Client: The target is DNA-directed RNA polymerase subunit omega from Planctomycetota: MIEHKMKIEDAIRKAGGRFKLTTLIQKRLQELNKGAPSLVEMPGRAMIDVVLEEILQDKIQLVTDEELKNSLLQG

The starting nanobody is: QVQLQESGGGLVQPGGSLRLSCAASGTRFIIYPMGWYRQAPGKERELVASITVGGTAEYAESVEGRFTISRDNVKNTLYLQMNSLKPEDTAMYYCRDYSYDSWGQGTQVTVSS

Predicted structure:
Amino acid sequence: MIEHKMKIEDAIRKAGGRFKLTTLIQKRLQELNKGAPSLVEMPGRAMIDVVLEEILQDKIQLVTDEELKNSLLQG
Amino acid sequence: QVQLQESGGGLVQPGGSLRLSCAASGTRFIIYPMGWYRQAPGKERELVASITVGGTAEYAESVEGRFTISRDNVKNTLYLQMNSLKPEDTAMYYCRDYSYDSWGQGTQVTVSS
Repeated sequence: MIEHKMKIEDAIRKAGGRFKLTTLIQKRLQELNKGAPSLVEMPGRAMIDVVLEEILQDKIQLVTDEELKNSLLQG
Repeated sequence: QVQLQESGGGLVQPGGSLRLSCAASGTRFIIYPMGWYRQAPGKERELVASITVGGTAEYAESVEGRFTISRDNVKNTLYLQMNSLKPEDTAMYYCRDYSYDSWGQGTQVTVSS
């Protein structure tokens, strides 16, 4: 309970805000649900715990507006 | 899904330098770790260097101090600066994005007299 709350607060800081965290989680969960490999070793854990750990270990980040704009122009 | 294109390989003398580039294209919303691998004839593909989203780099012992990995997240480009090249560095070099295990087609580096 307290440990989960502290991890969520750390994830918010890593993601750059609560809204960005929620968006990153939603998009990453969609990828994992479609078969993308996990970037952390947490066998038997819920998918949401995997995503939170990926964020805490600096394995994933939401693209910035500038990076997204550039990817859309290139794609 | 990203597509990867390596460039910058070539023929170089021992002690020389090359800079490899890997351009990633395709629409994406999440940034992942990236890395360089190499495969010499008759050998297995091996990790050369990797870099986290935050810019922390790791290197194989055989290249540490000679190679430098870097990335530009805005341009979505990965680099490998290779200095003090040796004949043992001769290999096909591959770029990797760790999202869906995406790989490029490779760029050949040949170090020979």

Consultant: All structures and binding effects discussed here are computed rather than measured.

Client: Numbering each chain sequentially, is binding lost with asparagine in place of the binder's Thr52?

Consultant: No, a gain is predicted. In CDR2, threonine only grazes the target's Asp58, while asparagine rests against it, perhaps because its polar amide reaches farther. This variant becomes the parent sequence.

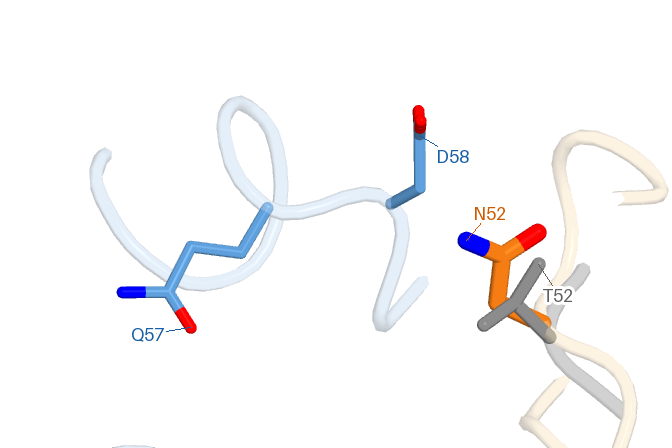
Asparagine (orange) in place of Thr52 (gray), with the target's Gln57 and Asp58 (blue). Dashes in these pictures mark polar contacts in a single prediction; the text goes by what most predictions agree on, which may be fewer bonds.

Client: Should phenylalanine in place of Tyr100 bind worse than the parent sequence?

Consultant: No, it is expected to bind about the same. Either ring at this CDR3 position lies against the target's Ala36, so the hydroxyl seems dispensable. The parent sequence keeps tyrosine.

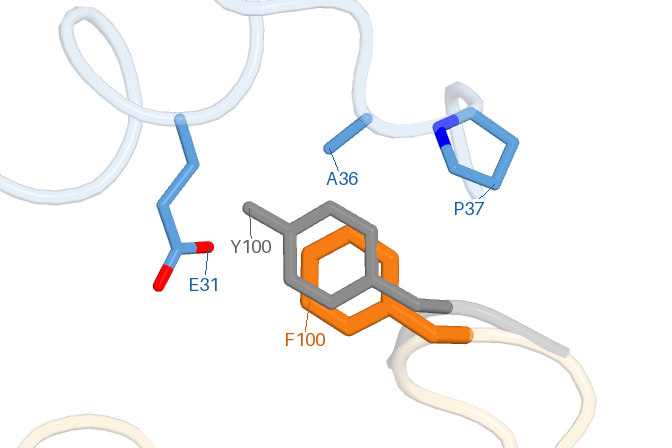
Phenylalanine in place of Tyr100, with the target's Glu31, Ala36 and Pro37.

Client: Does binding survive alanine in place of Pro33 together with phenylalanine in place of Tyr100?

Consultant: No, it is predicted to weaken. In CDR1, Ala33 still touches the target's Lys59 and adds a backbone hydrogen bond to it. But Phe100 now only skims the target, and framework contacts with the target's Glu66 and Glu67 are lost. Since phenylalanine alone is neutral, losing the rigid proline is the likelier cause.

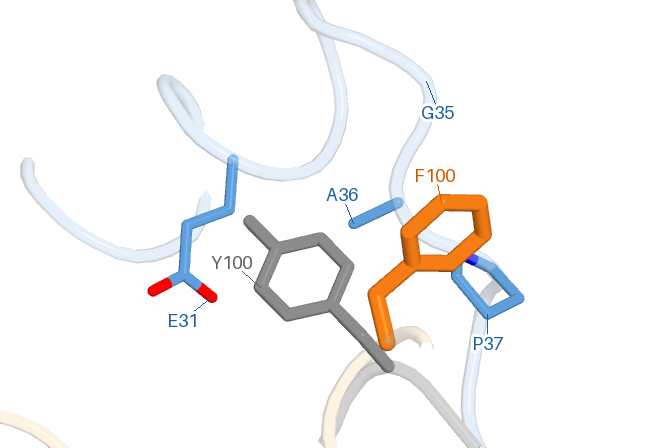
Phenylalanine in place of Tyr100, with the target's Gly35, Ala36 and Pro37.

Client: Should I worry about glycine in place of Ser99 plus asparagine in place of Asp101?

Consultant: No, the pair is predicted to enhance binding. Ser99 brushes the target's Pro37, whereas Asp101 and both new CDR3 residues have no lasting contact. The contacts don't explain the gain, and neither mutation can be credited alone. Both join the parent sequence.

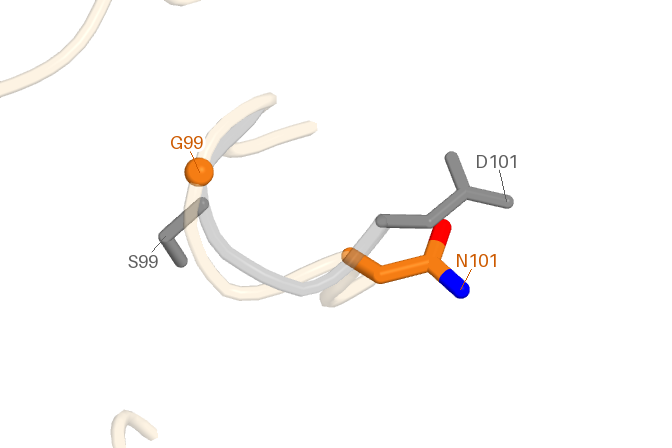
Glycine in place of Ser99 and asparagine in place of Asp101, with no target residue near enough to show.

Client: Would valine in place of Phe29 and serine in place of Val53 compromise the binder's hold?

Consultant: Yes, the modelled hold weakens. In CDR1, Val29 keeps the backbone bond to the target's Val63 but no longer reaches its Leu68. In CDR2, Val53 lies along target residues Asp58 to Gln61, and serine trades much of that packing for hydrogen bonds to their backbone. Either mutation could be responsible.

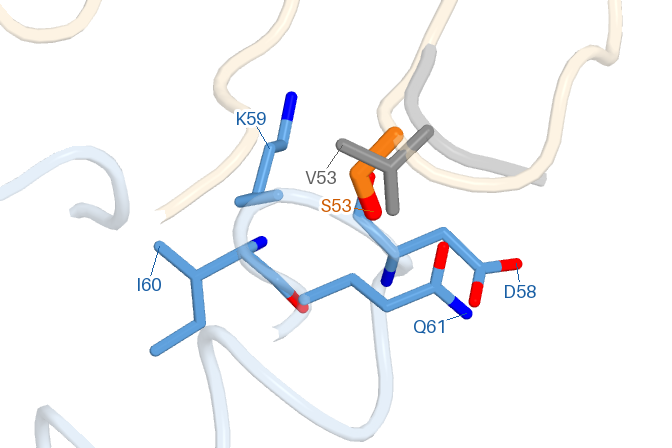
Serine in place of Val53, with the target's Asp58, Lys59, Ile60 and Gln61.

Client: Is binding preserved with tryptophan in place of Tyr32?

Consultant: No, predicted binding is greatly reduced. This CDR1 tyrosine hydrogen-bonds to the target's Glu31 and nestles against its Leu39 and Ile60. The variant cannot be placed reliably on the target; possibly the larger ring doesn't fit.

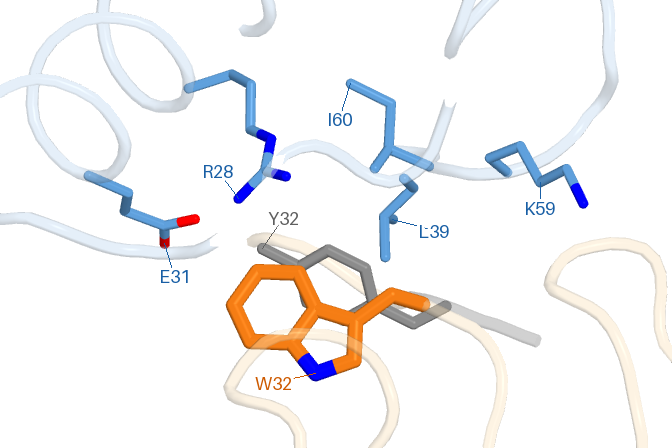
Tryptophan in place of Tyr32, with the target's Glu31, Leu39 and Ile60.

Client: Is binding lost with serine in place of Thr27 and arginine in place of Tyr32?

Consultant: Yes, computed binding declines sharply. In CDR1, Ser27 gives up threonine's contact with the target's Leu72. Arg32 forms a salt bridge with the target's Glu31 but abandons its Leu39 and Ile60. The lost nonpolar packing may matter, though this round cannot separate the mutations.

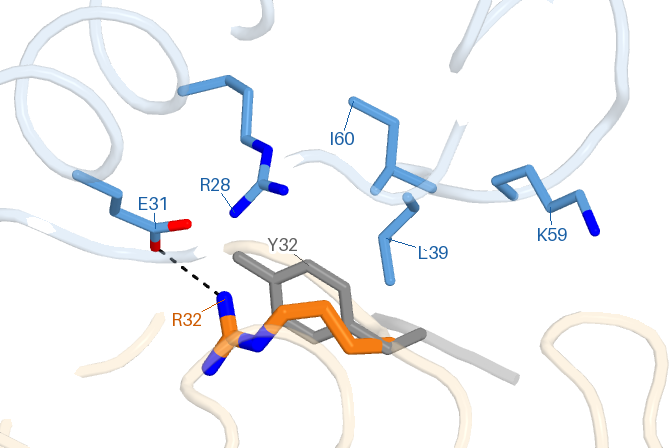
Arginine in place of Tyr32, with the target's Glu31, Leu39 and Ile60.

Client: Should valine in place of Ile31 bind worse than the parent sequence?

Consultant: No, the prediction is about the same. Both CDR1 residues pair their backbone with the target's Gln61 and touch its Val63, so isoleucine's extra carbon appears to add little. Ile31 stays.

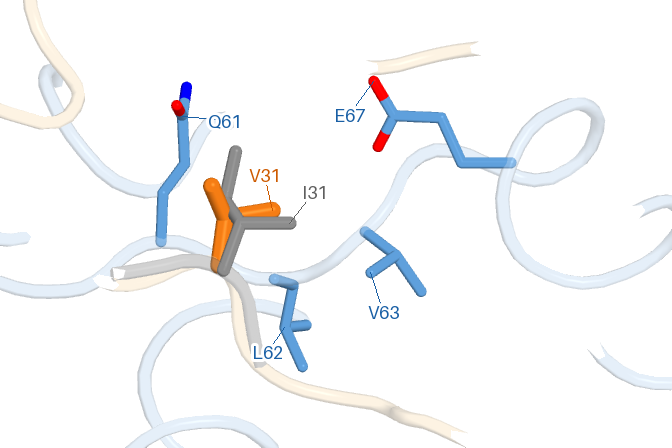
Valine in place of Ile31, with the target's Gln61, Leu62 and Val63.

Client: Does binding survive glutamate in place of Ile30 intact?

Consultant: No, it is expected to weaken severely. Ile30, in CDR1, sits among the target's Leu24, Lys27, Arg28 and Ile60, and the variant has no dependable modelled arrangement. Despite the two basic residues, this patch probably offers mostly hydrocarbon surface, where burying a carboxylate is costly.

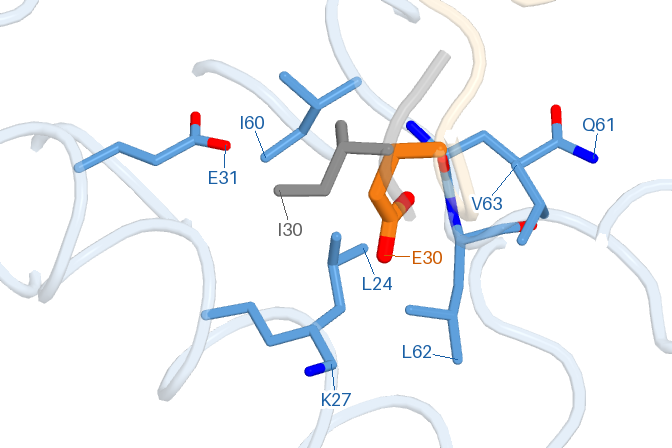
Glutamate in place of Ile30, laid onto the parent sequence's pose, with the target's Leu24, Lys27 and Ile60.

Client: I'm worried glycine in place of Phe29 might wreck binding. Should I be?

Consultant: No, binding is predicted to improve. The ring's contacts with the target's Lys27 and Leu68 vanish, but the backbone bond to its Val63 remains. Framework residue Asn73 also leaves the target's Glu67 and hydrogen-bonds to its Gln61. Glycine may let the loop settle more comfortably, and it enters the parent sequence.

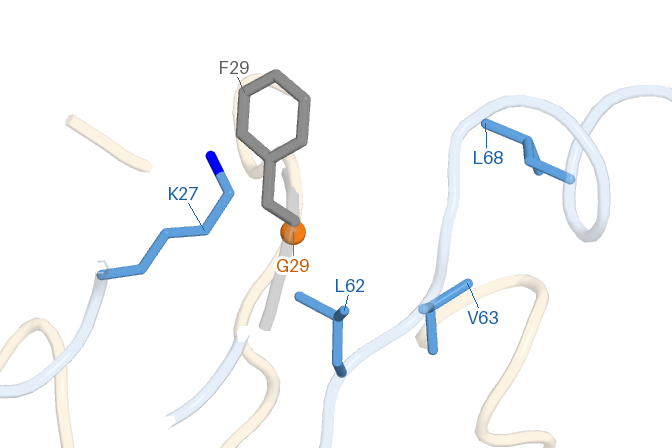
Glycine in place of Phe29, with the target's Lys27, Val63 and Leu68.

Client: Would phenylalanine in place of Gly54 compromise the hold?

Consultant: Yes, the predicted hold is far weaker. Glycine, in CDR2, hardly meets the target's Asp58, while phenylalanine presses against it. However, the binder's Asn52 loses its contact with Asp58, and its Val53 and Gly29 lose their backbone bonds to the target. The bulky ring seems to shift the whole binder.

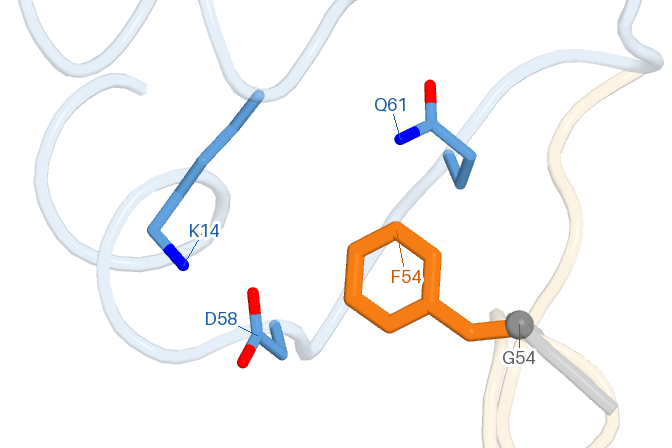
Phenylalanine in place of Gly54, with the earlier binder laid onto the new pose beside the target's Lys14, Asp58 and Gln61.

Client: Is binding preserved with valine in place of Pro33 and aspartate in place of Gly54?

Consultant: No, modelled binding is reduced. Val33 adds a backbone bond to the target's Lys59, and the binder's Asn52 gains hydrogen bonds, but Asp54 brings a negative charge beside the target's Asp58. CDR1 also loses packing against the target's Leu39 and Val63. Repulsion, altered loop shape or both could be at work.

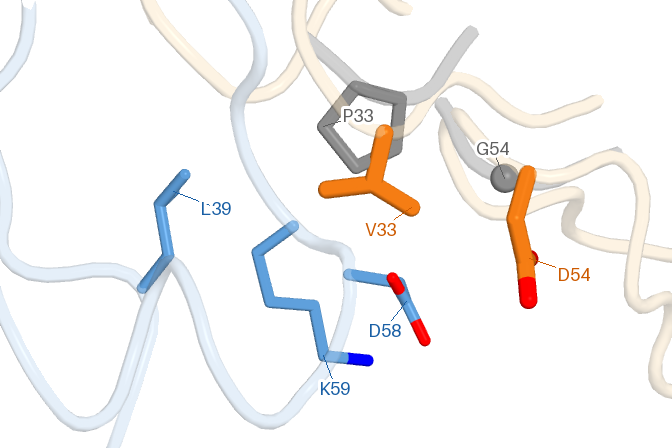
Valine in place of Pro33 and aspartate in place of Gly54, with the target's Leu39, Asp58 and Lys59.

Client: Is binding lost with leucine in place of Gly29?

Consultant: Yes, it is predicted to decline. Leucine restores the contacts phenylalanine makes with the target's Lys27 and Leu68, yet the bond from the binder's Asn73 to the target's Gln61 disappears. Filling this space apparently costs more than it earns.

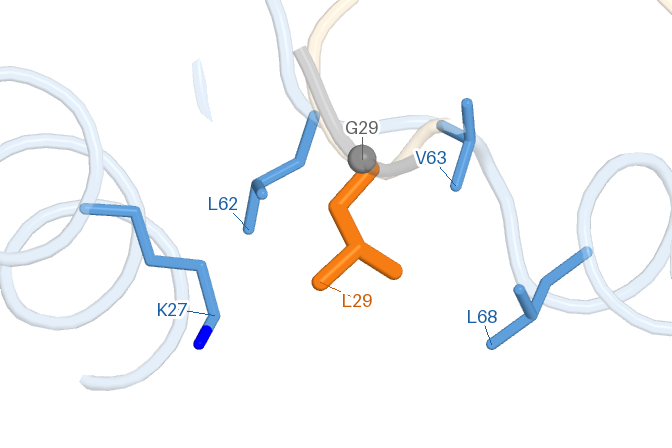
Leucine in place of Gly29, with the target's Lys27, Val63 and Leu68.

Client: Should histidine in place of Tyr32 bind worse than the parent sequence?

Consultant: Yes, far worse by prediction. Histidine keeps the hydrogen bond to the target's Glu31, but its smaller, more polar ring loses the target's Leu39 and Ile60, and CDR2 loses contacts with the target's Asp58. The hydrogen bond alone seems insufficient.

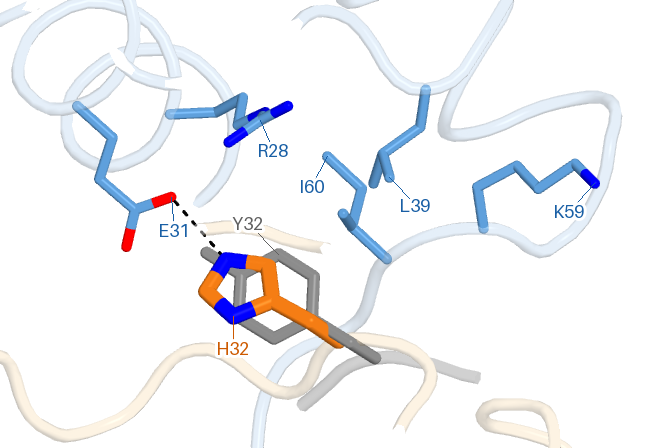
Histidine in place of Tyr32, with the target's Glu31, Leu39 and Ile60.

Client: Does binding survive leucine in place of Pro33 intact?

Consultant: No, computed binding weakens greatly. Like alanine and valine, leucine still touches the target's Lys59 and adds a backbone bond to it. Yet the binder's Ile31, Tyr32 and Val53 lose packing against the target's Val63, Leu39 and Lys59, respectively. Proline's ring may hold CDR1 in a shape worth more than the extra bond.

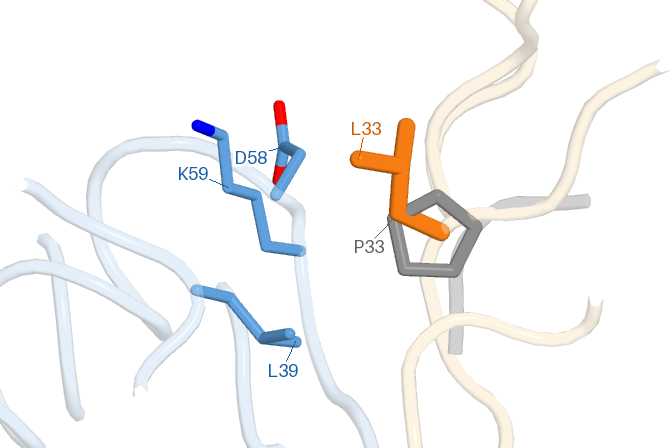
Leucine in place of Pro33, with the target's Leu39, Asp58 and Lys59.

Client: Should I worry about arginine in place of Tyr32 on its own?

Consultant: Yes, binding is predicted to worsen sharply, even with the binder's Thr27 retained. Again a salt bridge to the target's Glu31 appears while packing against its Leu39 and Ile60 goes, and the binder's Pro33 comes off the target's Lys59. Charge pairing looks like a poor substitute for tyrosine's fit.

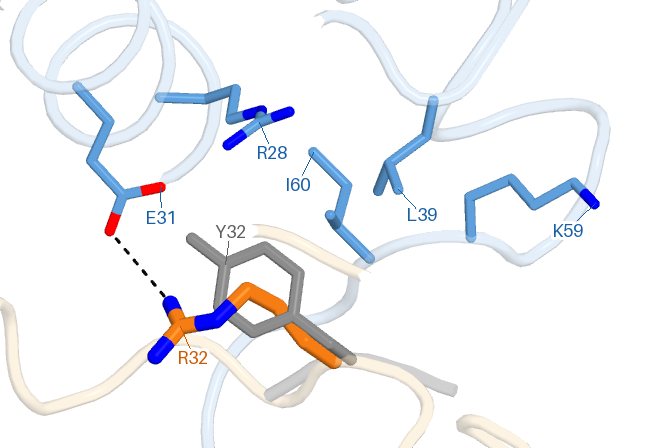
Arginine in place of Tyr32, with the target's Glu31, Leu39, Lys59 and Ile60.

Client: Would serine in place of Asn52 compromise the hold?

Consultant: Yes, the hold is expected to loosen. Both residues rest against the target's Asp58, so the contacts don't explain the difference. Serine, like the original threonine, may be too short to match the amide's fit.

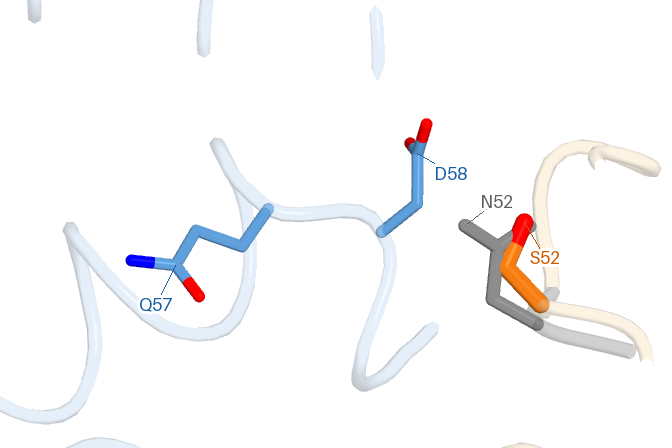
Serine in place of Asn52, with the target's Gln57 and Asp58.

Client: Is binding preserved with leucine in place of Asn52?

Consultant: No, modelled binding falls steeply. Leucine also lies against the target's Asp58 and is close to asparagine in size, which suggests the trouble is a nonpolar side chain beside a charged carboxylate.

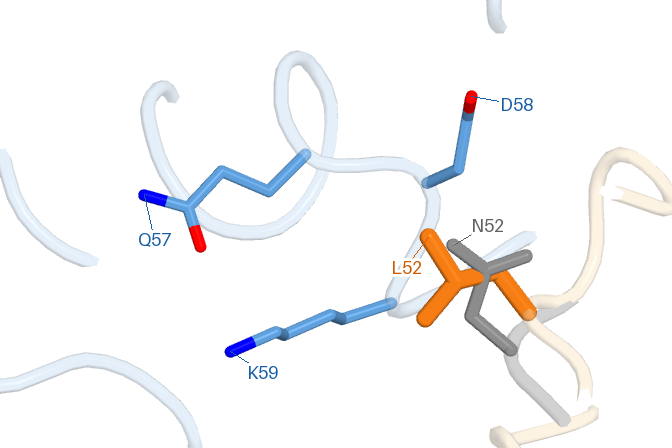
Leucine in place of Asn52, with the target's Gln57, Asp58 and Lys59.

Client: Is binding lost with alanine in place of Gly29 and threonine in place of Pro33?

Consultant: Yes, a large decline is predicted. Ala29 keeps the backbone bond to the target's Val63 and touches its Lys27, while Thr33 exchanges packing against the target's Lys59 for a backbone bond. The binder's Asn73 also loses its bond to the target's Gln61. Both mutations echo earlier setbacks, but their shares cannot be separated.

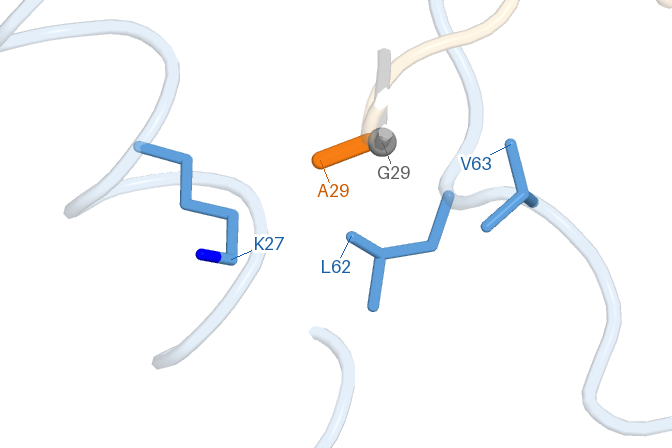
Alanine in place of Gly29, with the target's Lys27, Leu62 and Val63.

Client: Which design comes out best overall?

Consultant: The one with glycine in place of Phe29, asparagine in place of Thr52, glycine in place of Ser99 and asparagine in place of Asp101. It is predicted to bind far better than the starting nanobody, and its interface is modelled with confidence.

Its sequence is: QVQLQESGGGLVQPGGSLRLSCAASGTRGIIYPMGWYRQAPGKERELVASINVGGTAEYAESVEGRFTISRDNVKNTLYLQMNSLKPEDTAMYYCRDYGYNSWGQGTQVTVSS

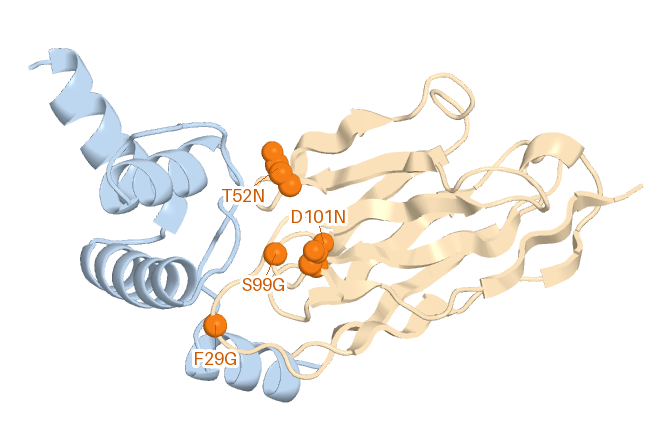
The whole final complex, with the target in pale blue, the binder in pale orange and the side chains that differ from the start as orange spheres.

Client: What does this target want from a binder?

Consultant: The predictions favor an interface carried by CDR1 and CDR2, with the backbones of binder positions 29, 31 and 53 bonded to the target's Val63, Gln61 and Asp58, respectively.

In CDR1, they favor glycine at 29, a hydrophobic isoleucine at 30, either isoleucine or valine at 31, and proline at 33. Position 32 does best with tyrosine, which both hydrogen-bonds to the target's Glu31 and covers its Leu39 and Ile60. In CDR2, they favor a polar asparagine at 52 and glycine at 54, both beside the target's Asp58. Valine packs broadly at 53, though it is never changed alone. In CDR3, either tyrosine or phenylalanine serves at 100, and Gly99 with Asn101 helps as a pair for reasons that remain unclear.

The predictions argue against a negative charge at 30, bulk at 29 or 54, a nonpolar side chain at 52, and replacing Tyr32 or Pro33. A new salt bridge or hydrogen bond is not expected to pay when the surrounding packing is lost.